Design review of a nanobody against a Caulobacteraceae beta-helix protein

The target is a right-handed parallel beta-helix repeat-containing protein from Caulobacteraceae.

Target sequence, possibly a single domain: MTDAAPITVTIDPTLADRTTYEKQGVWLPAFAMGHIQAGKTVIDGKTFTDCVIEGPAVLYATENVYFDNCNLGITANGANLLLQTVGEKVTGVIAFSNTTFVRCRFVGIGFTGHPDFMKQIAENLQIIGGGEA

Starting nanobody, numbered sequentially rather than by an antibody scheme: QVQLVESGGGLVRTGGSLRLSCAASGSINAGDIFKWYRQAPGLQREWIATIYGKDLARYASSVEGRFTGSRENEETVYLYLNNLEPEDTAVYYCEVRPQFSRTGYWGQGTQVTVSS

The predicted pose of the binder on its target:
Amino acid sequence: MTDAAPITVTIDPTLADRTTYEKQGVWLPAFAMGHIQAGKTVIDGKTFTDCVIEGPAVLYATENVYFDNCNLGITANGANLLLQTVGEKVTGVIAFSNTTFVRCRFVGIGFTGHPDFMKQIAENLQIIGGGEA
Amino acid sequence: QVQLVESGGGLVRTGGSLRLSCAASGSINAGDIFKWYRQAPGLQREWIATIYGKDLARYASSVEGRFTGSRENEETVYLYLNNLEPEDTAVYYCEVRPQFSRTGYWGQGTQVTVSS
Repeated sequence: MTDAAPITVTIDPTLADRTTYEKQGVWLPAFAMGHIQAGKTVIDGKTFTDCVIEGPAVLYATENVYFDNCNLGITANGANLLLQTVGEKVTGVIAFSNTTFVRCRFVGIGFTGHPDFMKQIAENLQIIGGGEA
Repeated sequence: QVQLVESGGGLVRTGGSLRLSCAASGSINAGDIFKWYRQAPGLQREWIATIYGKDLARYASSVEGRFTGSRENEETVYLYLNNLEPEDTAVYYCEVRPQFSRTGYWGQGTQVTVSS
């Protein structure tokens, strides 16, 4: 007779202190939970290089968040990746500040952020969606 | 359309310092990403620094600790070159790339020559 052990998801307790991530997958919901458990509601001061950032999640770009040579996702319409806020403040999102994503690929991530970010991403929808004719 | 002009190059002795400038004109946004490259004679262009925002930058290992980049405003970035060595002799180029764009704009370059 075999007993099935419960499935346990362990969140690395050092996530909130680590600033650089390279050549790895990052499951964003768990990453965010690790920061919340350390008392941090905004993920700050990170650098991701050659990573795959996995959802499902909504990434809120606050101050000084940059996407340097990234693939935000593949969709027929780049606007499908964007969420427009109605109010000044947003809940239910994973907020980043002072963070760079370098050569990262995003899978299952929606994007929202400050007006400057939204303007710049909207100006590049055809590129972001990967829709070539 | 964006145009870039680098300046501040020159001849310095080993151990010397220079400040390079990159001035952009045209449609520039705070989210646009500036990068510094250099090219020594006969070699391929080498990435040396990326300037994201006012206080956010990344450096190639070959220059980290000696070179410092900063963004003065939306249109201007600097590269401070310290403890220069003859191996740093190159033409230094600035590139600006709109965030999410495949196309960057380049300057003409500024010559840095370090004598022994």

All structures and binding outcomes here are computed predictions, not measurements.

The first design edits the binder with p.Gly31Phe/p.Leu56Gln. Gly31 in CDR1 grazes target Tyr66 and Gln120, and Leu56 in CDR2 rests against target Tyr66 and Thr100. Introduced together, the edits are a predicted improvement, and this becomes the current lead. Phe31 reaches target His114, Asp116 and Phe117, while Gln56 lies against target Tyr66 and Asn98 and hydrogen-bonds to Thr100 and the Asn64 backbone. Binder Ala30 gains a backbone hydrogen bond to target Tyr66, and the salt bridge to target Asp68 passes from binder Lys35 to Arg58. Either edit could be responsible.

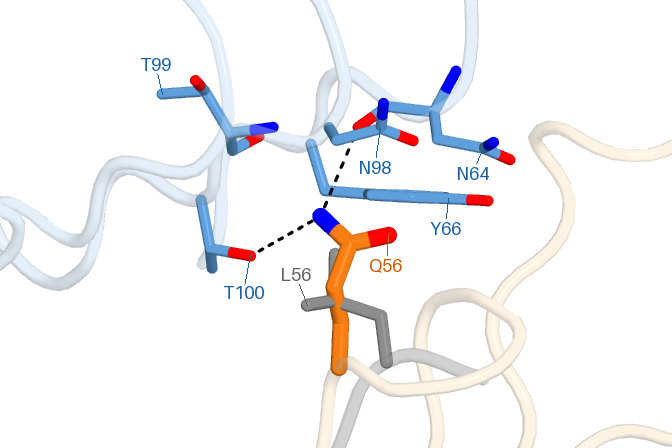
The p.Leu56Gln edit, with the old side chain gray, the new one orange, and target Asn64, Tyr66, Asn98 and Thr100 blue. Dashes in these pictures mark polar contacts in a single prediction; some don't hold up in repeat predictions, and the text doesn't count them.

Design 2 makes p.Tyr52Asn in CDR2. Tyr52 sits against target Tyr66, Asp68 and Thr100, hydrogen-bonding to Asp68 and, through its backbone, to Tyr66. The computed verdict is strongly detrimental. No reliable pose emerges, but a short amide probably cannot cover the surface that the ring does.

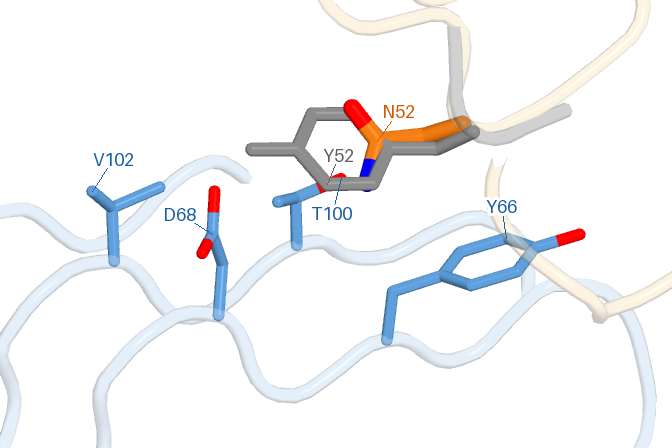
The p.Tyr52Asn variant laid onto the current lead's pose, beside target Tyr66, Asp68 and Thr100.

Design 3 makes p.Gln99Glu in CDR3, where Gln99 touches target Tyr66 and hydrogen-bonds to the Phe67 backbone. According to the structural model, the edit sharply decreases binding. The binder cannot be placed with confidence. Glutamate has a similar shape, so the likely cost is its charge or the loss of the amide's hydrogen-bond donor.

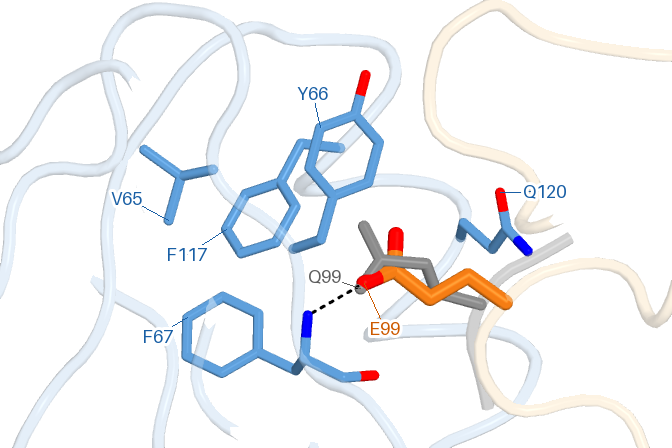
The p.Gln99Glu edit near target Tyr66, Phe67 and Gln120.

Design 4, p.Tyr52Leu, replaces the ring that meets target Tyr66, Asp68 and Thr100. In this binder, it is a large predicted setback. The pose is uncertain, but the result suggests that hydrophobicity alone cannot stand in for tyrosine.

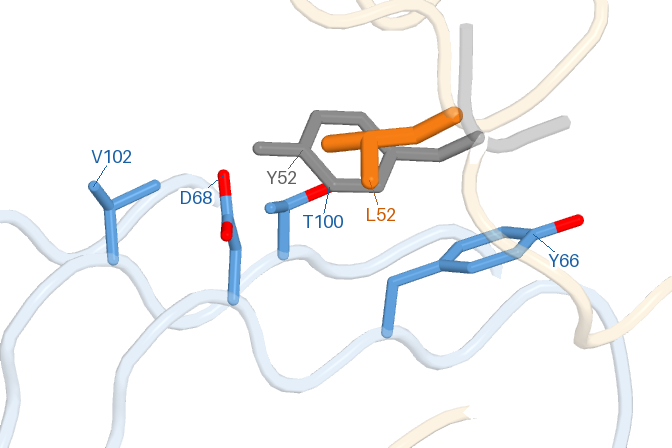
The p.Tyr52Leu edit near target Tyr66, Asp68 and Thr100.

Design 5, p.Phe31Gln, changes the side chain lying on target His114, Asp116 and Phe117. The computed verdict is inconsequential, and the current lead keeps Phe31. Gln31 instead meets target Tyr66 and Gln120 and hydrogen-bonds to the Val65 backbone, while binder Lys35 regains its salt bridge. These contacts may offset the lost aromatic packing.

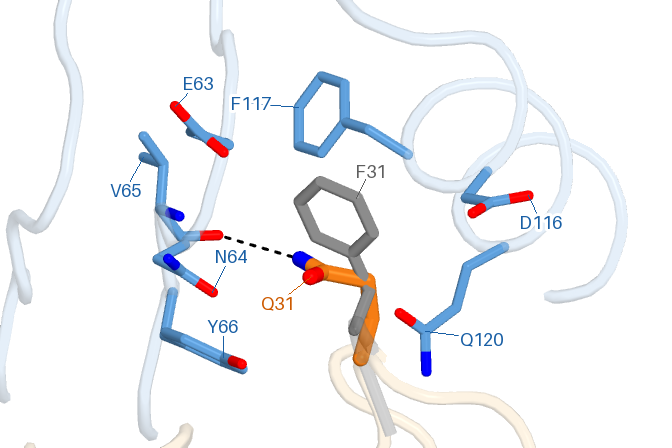
The p.Phe31Gln edit among target Val65, Tyr66, Phe117 and Gln120.

Design 6 makes p.Ala30Tyr in CDR1, where the alanine's backbone bonds to target Tyr66. The model indicates decreased binding. Tyr30 keeps that bond, but its ring finds no steady partner. Binder Lys35 recovers its bridge and binder Pro98 leaves target Gln120, yet both also happen in the neutral design 5, so the contacts do not explain the decline.

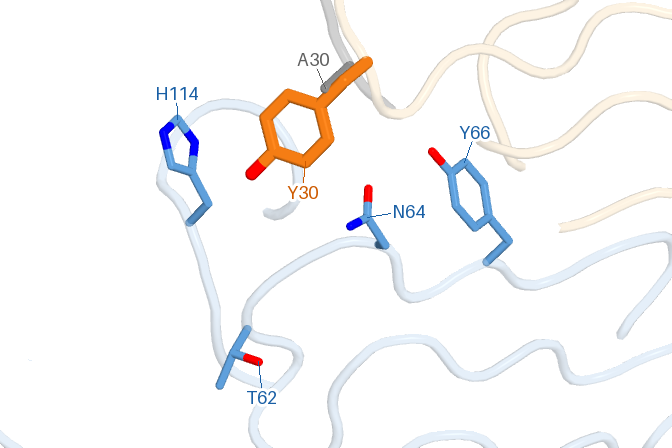
The p.Ala30Tyr edit near target Asn64, Tyr66 and His114.

Design 7 makes p.Phe100Gln in CDR3. Phe100 nestles among target Phe67, Leu72, Phe117, Ile121 and Asn124. Introduced here, glutamine is a predicted setback. It retains target Leu72 and Ile121 and hydrogen-bonds to the Cys70 backbone, which apparently does not repay losing Asn124 along with the aromatic neighbours.

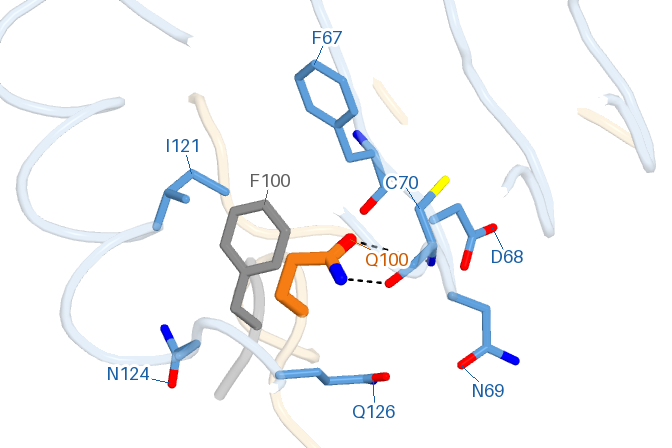
The p.Phe100Gln edit among target Phe67, Cys70, Ile121 and Asn124.

Design 8 combines p.Ser101Tyr/p.Arg102Gln in CDR3. Ser101 only brushes target Asn124, and Arg102 has no lasting contact. The predicted verdict is detrimental. Tyr101 settles against target Asn124 and Ile127, Gln102 stays free, and the binder's Lys35 bridge returns. These added contacts do not account for the loss, and neither edit can be singled out.

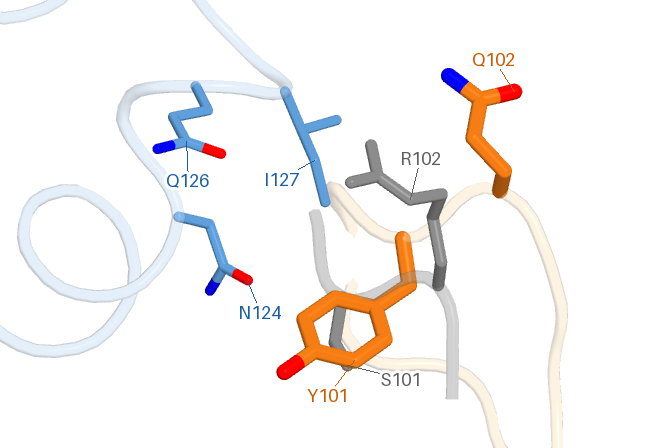
The p.Ser101Tyr/p.Arg102Gln edits beside target Asn124, Gln126 and Ile127.

Design 9 makes p.Asp32Tyr in CDR1, where Asp32 hydrogen-bonds to target Gln120. According to the model, binding increases, and this becomes the current lead. Tyr32 only skims target Tyr66 and Gln120, while binder Lys35 again pairs with target Asp68. That bridge also appears in designs that bring no gain, so it is an incomplete explanation. Removing a negative charge near an acidic target surface may help.

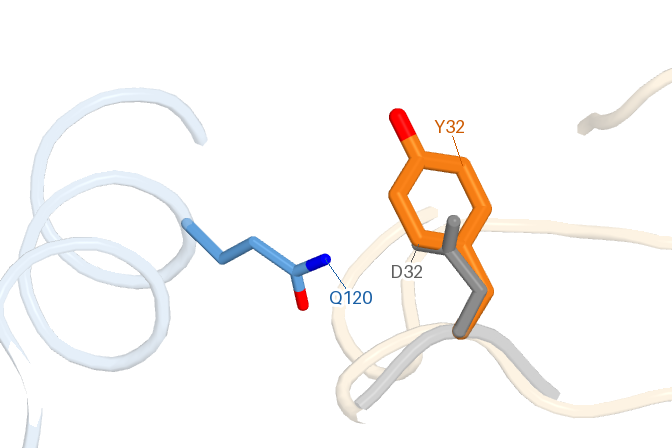
The p.Asp32Tyr edit beside target Gln120.

Design 10 makes p.Gly53Ser in CDR2, at a glycine in faint contact with target Tyr66. Added to this binder, it is a predicted improvement and joins the current lead. Ser53 now rests against that tyrosine, so a small side chain plausibly fills a gap, and it may also steady the loop.

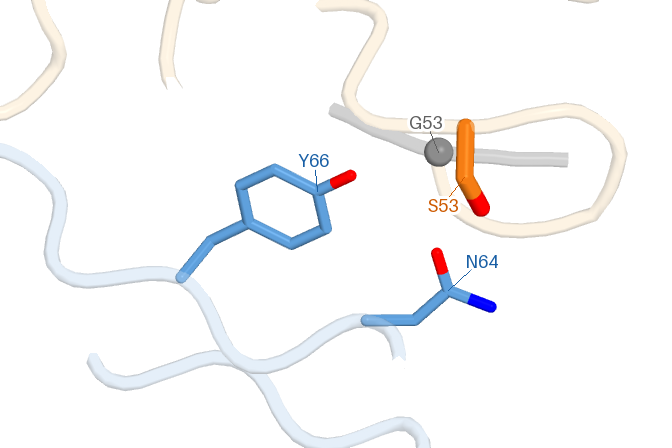
The p.Gly53Ser edit beside target Asn64 and Tyr66.

Design 11 makes p.Pro98Gly in CDR3, where the proline leans on target Gln120. The computed verdict is neutral, and the edit is not kept. Gly98 scarcely reaches that glutamine, which suggests that neither the proline's contact nor its rigidity is essential.

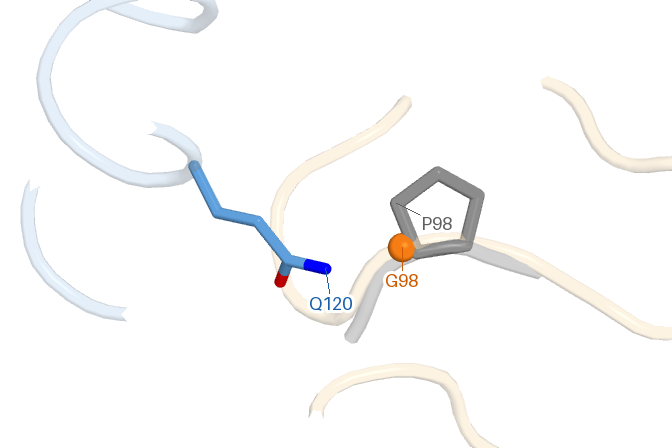
The p.Pro98Gly edit beside target Gln120.

Design 12 combines p.Asp55Asn/p.Pro98Gly. Asp55 in CDR2 has no stable target partner, while Pro98 meets target Gln120. The model has binding essentially unaffected, and the current lead stands. Asn55 is also unengaged and Gly98 again makes only glancing contact, so the charge at binder position 55 seems to matter little.

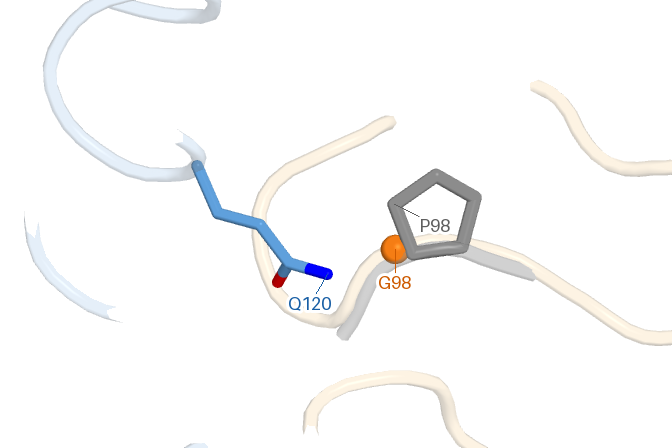
The p.Pro98Gly edit of this pair, with target Gln120.

Design 13 combines p.Phe31Leu/p.Gln56Phe. Phe31 covers target His114, Asp116 and Phe117 and bonds through its backbone to Gln120. Gln56 touches target Tyr66 and Asn98 and bonds to the Asn64 backbone. Together the edits are a large predicted setback. Leu31 keeps most contacts, trading target His114 for Tyr66. Phe56 lies on target Asn98 and Thr100 without the Asn64 bond, and binder Arg58 abandons target Asp68 and Val102 for Thr47 and Thr100. Disruption of these CDR2 polar contacts is a plausible cause, though neither edit is tested alone.

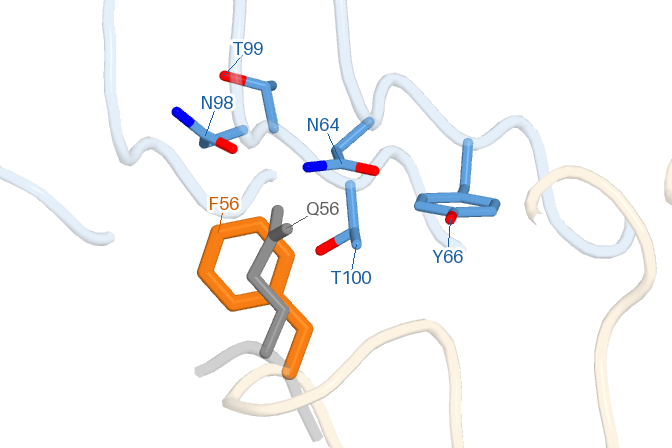
The p.Gln56Phe edit among target Asn64, Tyr66, Asn98 and Thr100.

Design 14 combines p.Tyr32Asn/p.Arg97Leu. Tyr32 lightly touches target Tyr66 and Gln120, and Arg97 in CDR3 grazes target Asn69. The modelled verdict is detrimental. Asn32 just reaches target Gln120, and Leu97 has no steady contact. Such small contact changes leave the result unexplained, and either edit may contribute.

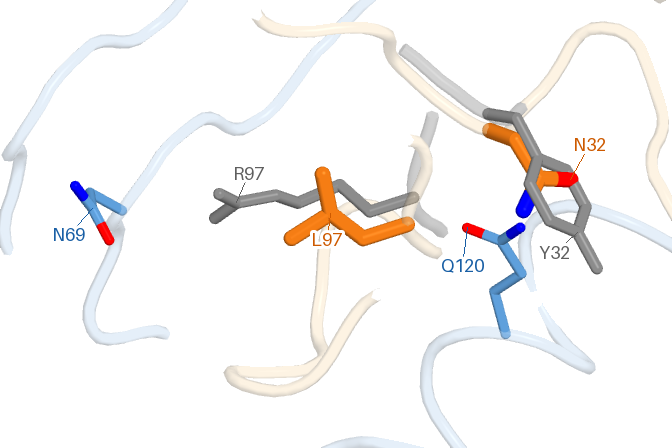
The p.Tyr32Asn/p.Arg97Leu edits with target Asn69 and Gln120.

Design 15, p.Tyr52Ile, replaces the residue that bonds to target Tyr66 and Asp68 and lies against Thr100. According to the model, binding falls steeply. Ile52 still touches target Tyr66 and Thr100, but the hydrogen bonds and its Asp68 contact are gone. Taken with the asparagine and leucine results, this suggests the site needs tyrosine's flat ring, its far-reaching hydroxyl, or both.

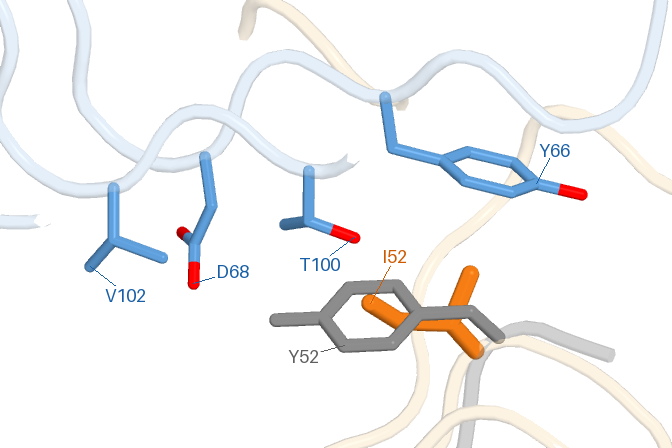
The p.Tyr52Ile edit near target Tyr66, Asp68 and Thr100.

Design 16 makes p.Gln99Ile. In the current lead, Gln99 rests on target Tyr66, bonds to the Phe67 backbone and uses its own backbone to bond to target Gln120. Introduced here, isoleucine is a large predicted setback, with no dependable pose. Like glutamate, it has no side-chain donor, which points to the bond with the target backbone as the likely requirement.

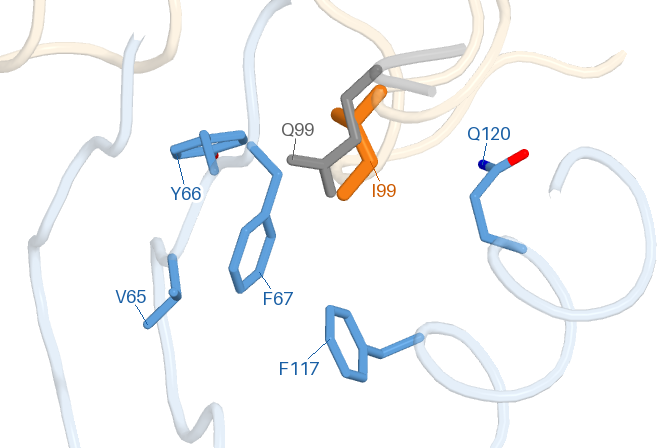
The p.Gln99Ile edit near target Tyr66, Phe67 and Gln120.

Design 17, p.Arg102Gly, removes a CDR3 side chain with no persistent target contact. The computed verdict is inconsequential, and the edit is not carried forward. Gly102 is equally detached. This tolerance hints that binder Tyr101 is the liability in design 8, without proving it.

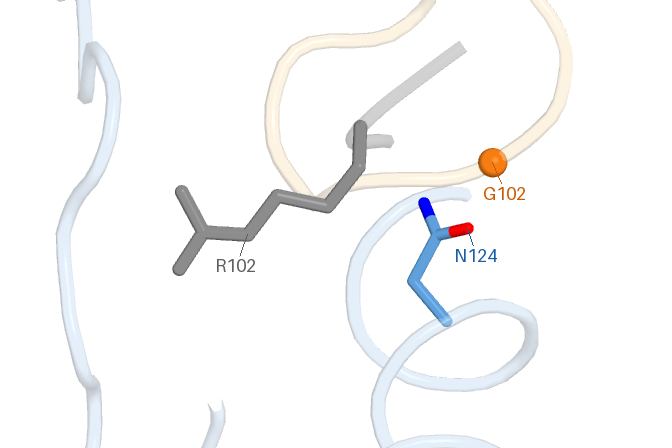
The p.Arg102Gly edit near target Asn124, with the old binder laid onto the new pose.

Design 18, p.Phe100Thr, replaces the ring surrounded by target Phe67, Leu72, Phe117, Gln120, Ile121 and Asn124. In the model, binding is about unchanged, and Phe100 stays. Thr100 keeps target Ile121 and Asn124 and hydrogen-bonds to the latter. Binder Ile33, Arg97 and Gln99 gain contacts with target Asp68, Asn69 and Phe67 respectively, though binder Ala30 loses its backbone bond. These gains may compensate for the ring in a way that glutamine's contacts do not.

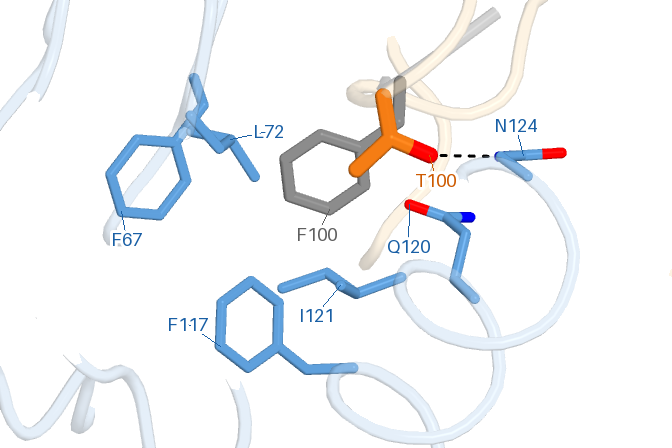
The p.Phe100Thr edit among target Phe67, Phe117, Ile121 and Asn124.

The best overall is design 10, carrying p.Gly31Phe/p.Asp32Tyr/p.Gly53Ser/p.Leu56Gln. It is predicted to bind far better than the starting nanobody, with a confidently modelled interface.

Final sequence: QVQLVESGGGLVRTGGSLRLSCAASGSINAFYIFKWYRQAPGLQREWIATIYSKDQARYASSVEGRFTGSRENEETVYLYLNNLEPEDTAVYYCEVRPQFSRTGYWGQGTQVTVSS

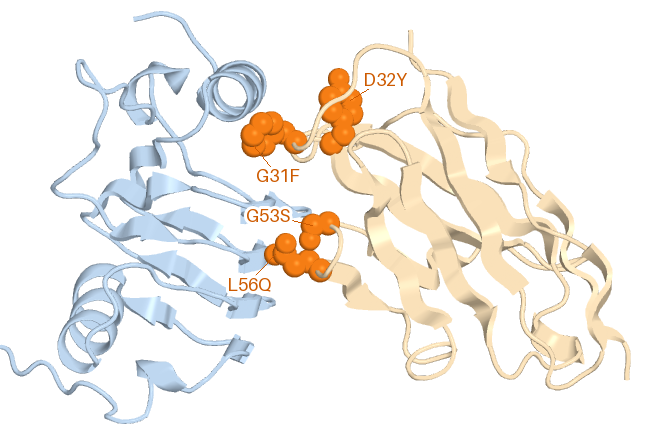
The whole final complex, with the target pale blue, the binder pale orange and side chains that differ from the start as orange spheres.

The predictions favor a binder that grips the target strand around Tyr66 to Asp68 and reaches the helix spanning Asp116 to Asn124. Binder Tyr52 and Gln99 appear to carry the interface, one with a ring and hydroxyl for target Tyr66 and Asp68, the other with a neutral amide for the target's Phe67 backbone. Around them, the favored binder has tyrosine at 32, a small serine at 53, and a hydrogen-bonding glutamine at 56, with Lys35 and Arg58 pairing with target Asp68. Binder position 31 accepts phenylalanine or glutamine, position 100 accepts phenylalanine or threonine, and positions 55, 98 and 102 show room for change.

The predictions argue most strongly against replacing binder Tyr52 or Gln99, or pairing Leu31 with Phe56. They also disfavor Gln100, Tyr30, Tyr101 with Gln102, and Asn32 with Leu97 in the binder. Extra bulk or extra contact alone is not expected to strengthen binding.